The binder covered a largely hydrophobic surface of its target, an SRPBCC family protein from Actinomycetes, where a helical stretch lay beside loops and strand residues, with arginines around the rim. All structures and outcomes here were computed, and none was tested by experiment.

The target sequence was: MTKWHEMQPADETFFVSAPYVYRYPIELPVPAERVWESLTSDRSVAAWGPGVQSLRWTSPRPFGVGTTREVVLPLHSITVREEYFRWDDGSGYSFFGRAANRPVLRRMAENYELEAIPGGCLFTWTFAVEPTPRSAMLLRLGGPVNKLAFGQMARSSKSYFAKHPLAD

The starting binder was: GKKEEREIQKQIKENLAKIDKQAAKGKNPFVQAVFVQMMLFADYPGFDAKHAFKIFNYVLKKYPDVLQKMDDEAEDDDDDRGGRRR

Folding the sequences together gives this model.
Amino acid sequence: MTKWHEMQPADETFFVSAPYVYRYPIELPVPAERVWESLTSDRSVAAWGPGVQSLRWTSPRPFGVGTTREVVLPLHSITVREEYFRWDDGSGYSFFGRAANRPVLRRMAENYELEAIPGGCLFTWTFAVEPTPRSAMLLRLGGPVNKLAFGQMARSSKSYFAKHPLAD
Amino acid sequence: GKKEEREIQKQIKENLAKIDKQAAKGKNPFVQAVFVQMMLFADYPGFDAKHAFKIFNYVLKKYPDVLQKMDDEAEDDDDDRGGRRR
């Protein structure tokens, strides 16, 4: 019996107000268009490396604001249902967590930004979270650990695009 | 209670074995440990910081260079790894 724990909705103000915000600017060796194609592909960020085990879009194409997807984190640890609140074709998108099958966060949102630069693309990933009261201490004590782990997940995009410069 | 503590220790052992198996496939064990401890924290009211430290201490001791393996996220793309060392 799968228990879904609803999370509080978020919008772009949460990237300022959240108690924990992680931001990772990563220079990628491919054009912004290649990164956008990957972000909006069926596998999306699941193709990039160890941070996402699998991913399924749960809305029909074309995608935009209101699009939903389900993301399974490593070792089937947590499954998150996400809903998009910003969708700027070619430039980026943002979503919040609607629900998860484990009650680790009260609220979460992610922001993805792409900016063309000489030689490639500046990809900026922002991850904003509010813990549940029970998990607040864990996040406080594990903050540096979480920052490092999320950073490794973000930087896996660089290796991925170096190895896969053309769309699949 | 004692029954829950016994189950937590069993789950830690089982999930560390899963992390070891995935590390043999090139997956980053530090990233996986973060999600394992979140999962166990959610599943067991008695899971605390000492349990989390046990998980991370195991990983850091067994995989002492884990925080420097930043580009090892895809399967073992064997022809690409030769050019990516620091």

The binder's second helix made most of the initial contacts. Its F35 lay against target L73, P74 and M153, its M38 met target I78, and its D43 formed a salt bridge with target R102. The backbone of binder F41, Y44 and P45 hydrogen-bonded to target R134.

The first candidate, A42D/D71S, was by my reading a large loss for predicted binding. Binder A42, in helix 2, had rested against target R102, while D71 in helix 4 had no stable partner. The mutant could not be placed reliably on the target. Aspartate may have been costly to bury at 42, even beside an arginine, but neither mutation was tested alone.

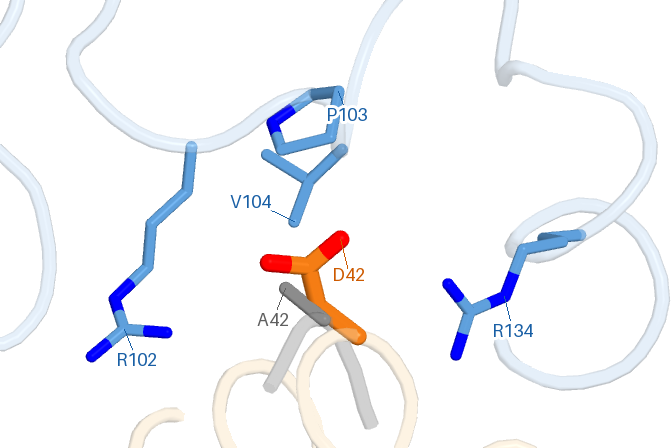
A42D is shown with target R102, P103, V104 and R134, with the old side chain gray, the new one orange and target residues blue. In every panel, a dashed line is a polar contact in that particular model; the text goes by what most predictions agree on, which may be fewer bonds.

For the binder carrying M39K/D80G, modelled association was disfavored relative to the starting design. Lysine at 39 in helix 2 kept methionine's contacts with target S77 and R102, but binder D43 stopped packing against that arginine. Position 80 in helix 4 had no lasting contact either way, so a positive charge beside target R102 seemed the likelier cause.

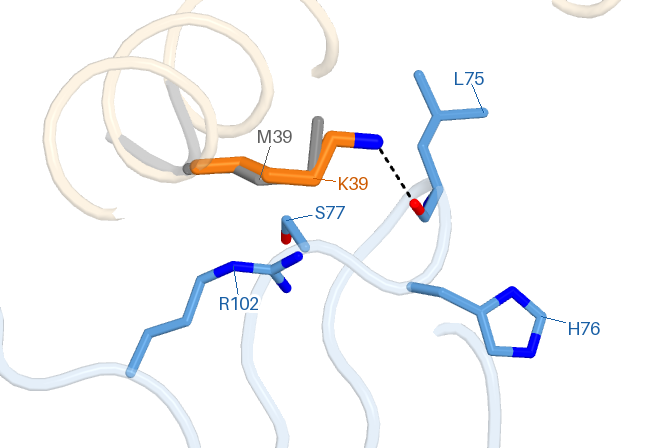
M39K is shown with target L75, H76, S77 and R102.

Predicted binding strength for the D48K variant seemed far higher than for the start, and it became the best design so far. This binder loop position went from no regular contact to grazing target M137, and binder D77 gained contact with target R155. Those small changes did not explain so large a gain.

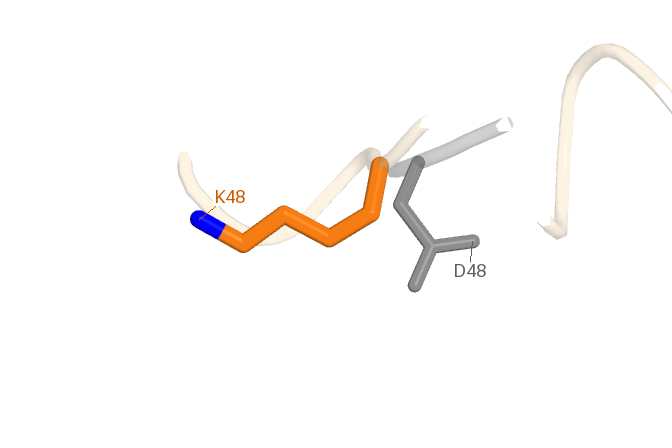
D48K is shown with no target residue near enough to draw.

M38I/P45A, added to the D48K design, amounted to a large loss for computed binding. In helix 2, binder M38 had bridged target I78 and V104, whereas the shorter, branched isoleucine reached only V104. Alanine in the following loop lost proline's backbone hydrogen bond to target R134. Either loss could have mattered, and new contacts from binder F30 and V34 did not compensate.

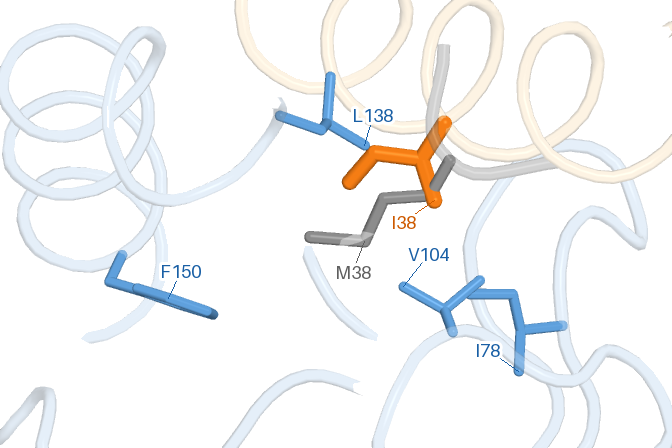
M38I is shown with target I78, V104, L138 and F150.

With F35Y, predicted association was strongly disfavored relative to the best design so far. The helix 2 ring still met target L73, P74 and M153, but binder M38 lost target V104 and binder F53 lost target L141. The added hydroxyl probably suited this nonpolar pocket poorly and shifted the binder.

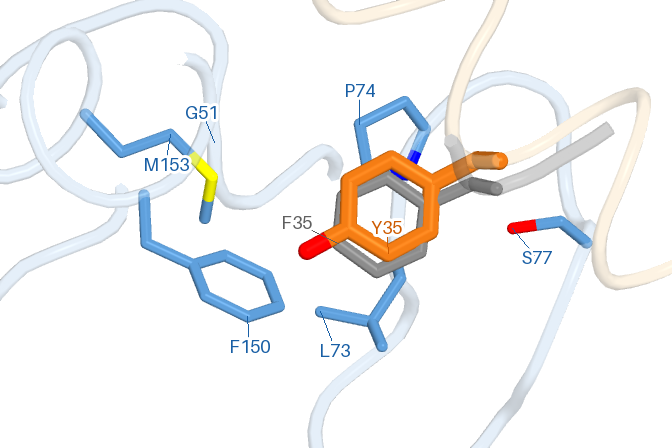
F35Y is shown with target L73, P74, F150 and M153.

Modelled binding for A42Y appeared weaker than for the D48K design. Tyrosine extended alanine's contact with target R102 to P103 and V104, yet binder F53 again parted from target L141. Together with the aspartate candidate, this suggested that a small, uncharged residue at 42 let the binder seat best.

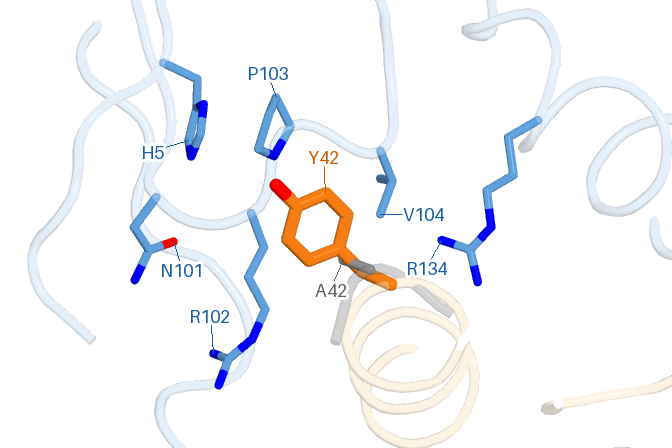
A42Y is shown with target R102, P103, V104 and R134.

I read Q22I/R81E as a large loss for predicted binding. Isoleucine in helix 1 firmed up a marginal contact with target L75, but binder Q32 lost its hold there. In helix 4, glutamate gave up arginine's contact with target P25, and binder D77 came away from target R155. More negative charge may have unsettled this already acidic helix, though the two effects were not separated.

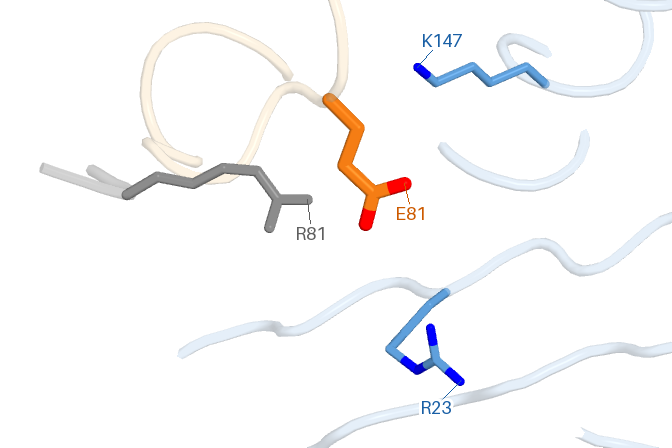
R81E is shown with target R23 and K147, the old binder overlaid on the new pose.

For the Q32L/F41V candidate, computed association was favored over the D48K design, and both helix 2 mutations were kept. Leucine at 32 reached target P74 as well as L75, plausibly a better match than glutamine for that nonpolar loop. Valine at 41 still lay against target R134, S135 and L138. The pair gained despite losing the backbone hydrogen bonds from binder positions 41, 44 and 45 to target R134.

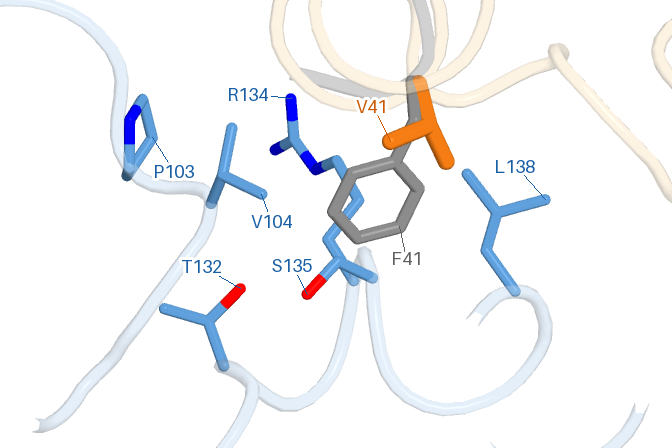
F41V is shown with target R134, S135 and L138.

Expected binding strength for A52V/D71I seemed higher than for the best design so far, which it replaced. In helix 3, alanine had only brushed target L138, whereas valine settled against M137 and L141. In helix 4, isoleucine packed against target L148, which aspartate had scarcely reached. Binder V41 also regained the backbone hydrogen bond to target R134. Both mutations put nonpolar bulk against hydrophobic residues, so either could have contributed.

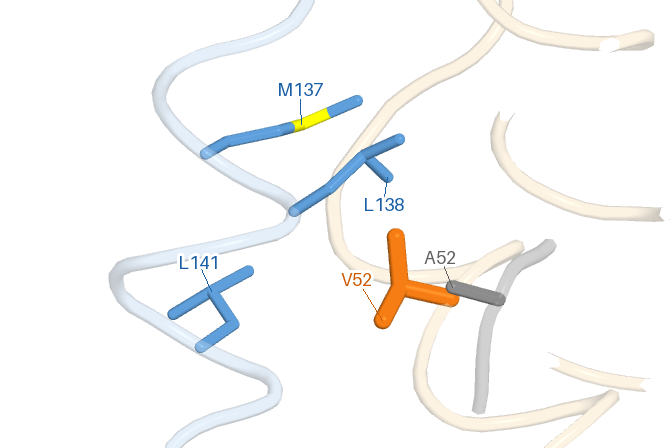
A52V is shown with target M137, L138 and L141.

N28Q/D80K made no real difference to predicted binding and was not kept. The longer glutamine, in the loop before helix 2, turned a glancing contact with target Q152 into packing against P50 and Q152. Lysine at 80 put a like charge near target K158. The effects may have cancelled, or both may have been small.

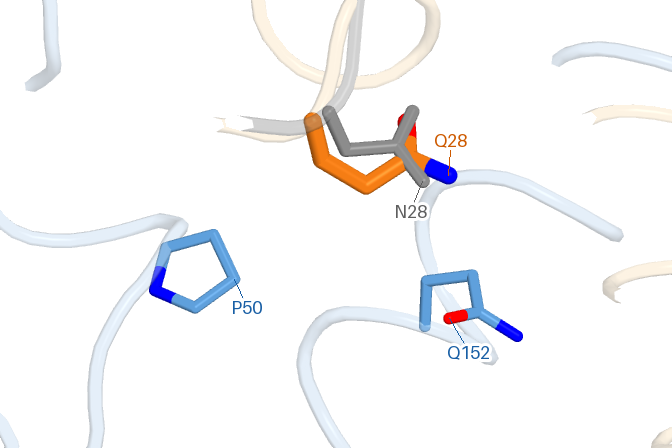
N28Q is shown with target P50 and Q152.

For the binder carrying P45E/D80Y, modelled association was on par with the best design so far, which stayed in place. Glutamate at 45 only skimmed target R134, as proline did by then, and formed no salt bridge. Tyrosine at 80 lost faint contacts with target E27 and K158. Neither position appeared to bear much load in this design.

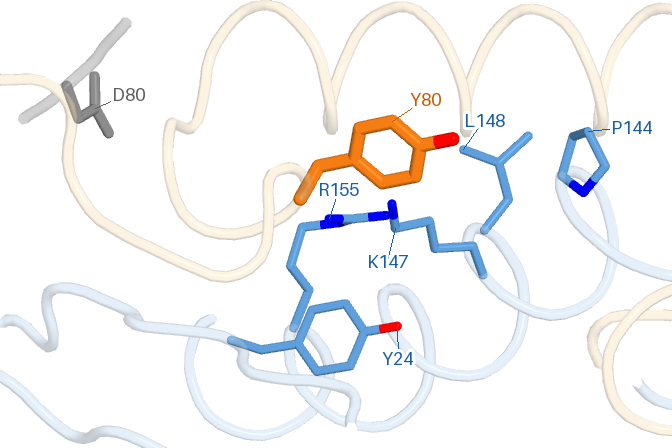
D80Y is shown with target K147, L148 and R155, the old binder overlaid on the new pose.

Computed binding strength for M38W seemed level with the best design so far, so methionine stayed. Tryptophan retained target I78, V104 and L138 and added L105, S135 and L139, while binder F47 and V52 lost target M137. The site apparently had room for a large ring, perhaps at the expense of neighboring packing.

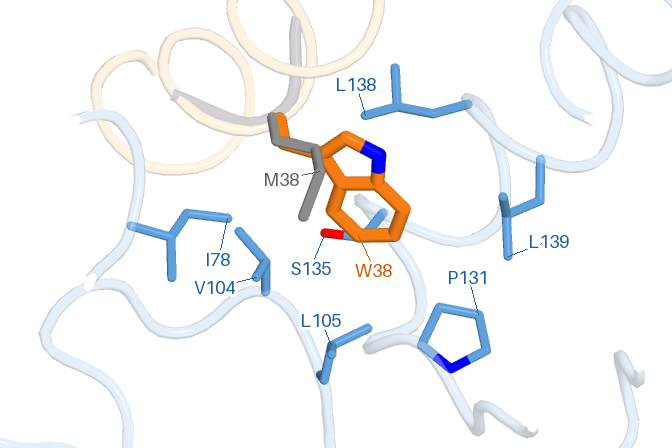
M38W is shown with target I78, V104, L105, S135, L138 and L139.

As I saw it, K48D/F53Y was a non-event for predicted binding, and it was set aside. Tyrosine in helix 3 preserved phenylalanine's contact with target L141, and aspartate at 48 grazed target M137 as lysine had. Undoing the earlier gain at no net cost suggested that binder K48 mattered less in this background, unless the tyrosine compensated.

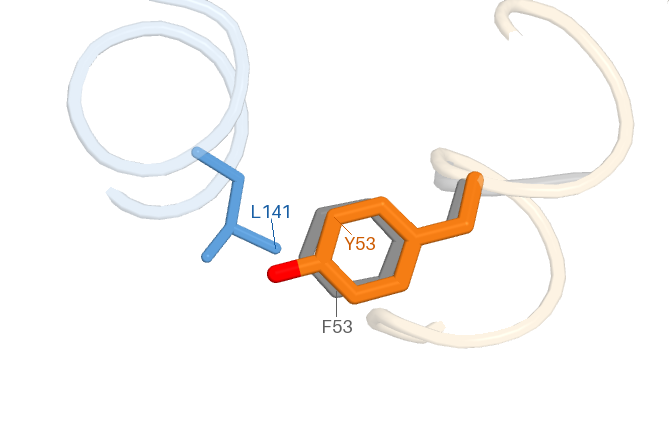
F53Y is shown with target L141.

With V41N/F53R, expected association was comparable to that of the best design so far, and neither mutation was carried forward. Asparagine at 41 added hydrogen bonds to target R134, including its backbone, and stayed against L138. Arginine at 53 lost contact with target L141. New polar bonds may have offset the lost hydrophobic packing.

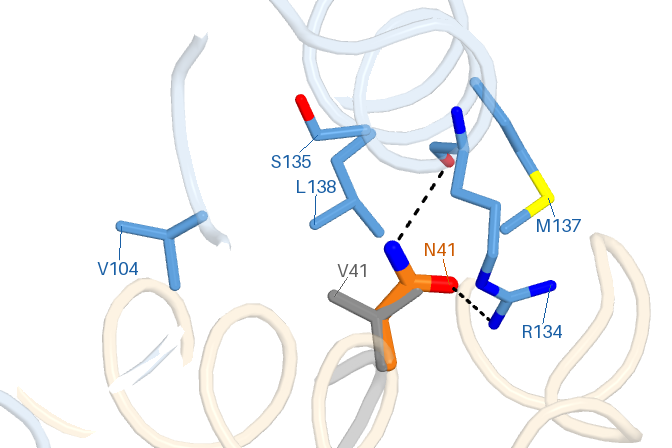
V41N is shown with target R134, S135 and L138.

Predicted binding for D80M looked level with the best design so far, and aspartate was retained. Methionine kept a faint contact with target E27 and lost the one with K158, consistent with a peripheral position that offered a hydrophobic side chain little to grip.

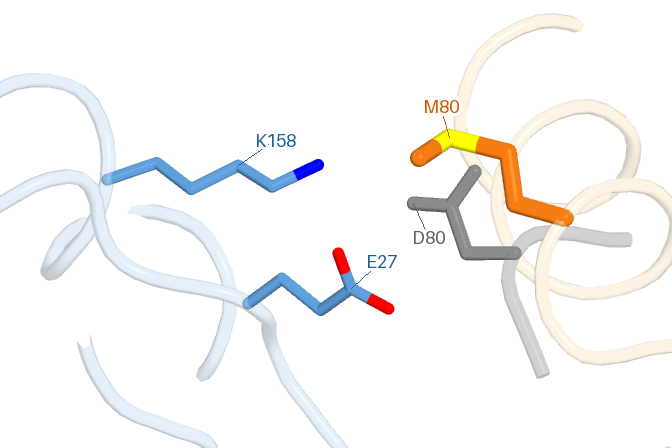
D80M is shown with target E27 and K158.

The best design overall carried Q32L/F41V/D48K/A52V/D71I. It was predicted to bind far better than the start, with a confidently modelled interface.

Its sequence was: GKKEEREIQKQIKENLAKIDKQAAKGKNPFVLAVFVQMMLVADYPGFKAKHVFKIFNYVLKKYPDVLQKMIDEAEDDDDDRGGRRR

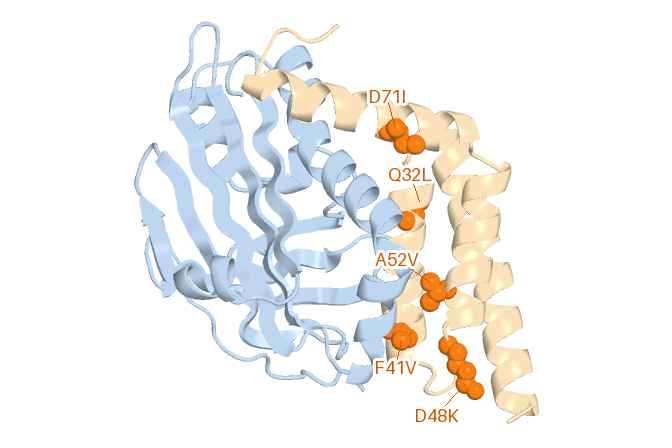
The final complex is shown with the target pale blue, the binder pale orange and side chains that differ from the start as orange spheres.

The predictions favored a binder built around a hydrophobic face on helix 2. That meant phenylalanine at 35 against target L73, P74 and M153, a long or large nonpolar residue at 38 spanning target I78 and V104, and alanine at 42. Target R102 was met by uncharged binder M39 and acidic D43, and target R155 by acidic binder E73 and D77. Aliphatic residues were favored as pairs: binder L32 and V41 against target L75 and L138, and binder V52 and I71 against target M137, L141 and L148. In the best design, binder positions 28, 41, 45, 48, 53 and 80 tolerated change without benefit, mostly in paired tests.

The clearest things to avoid were tyrosines at binder positions 35 and 42. Less certainly, because each came with a second mutation, the predictions also disfavored a charge at 39 or 42, isoleucine at 38 and glutamate at 81. Extra contacts at one position were no guarantee of better predicted binding when packing was lost elsewhere.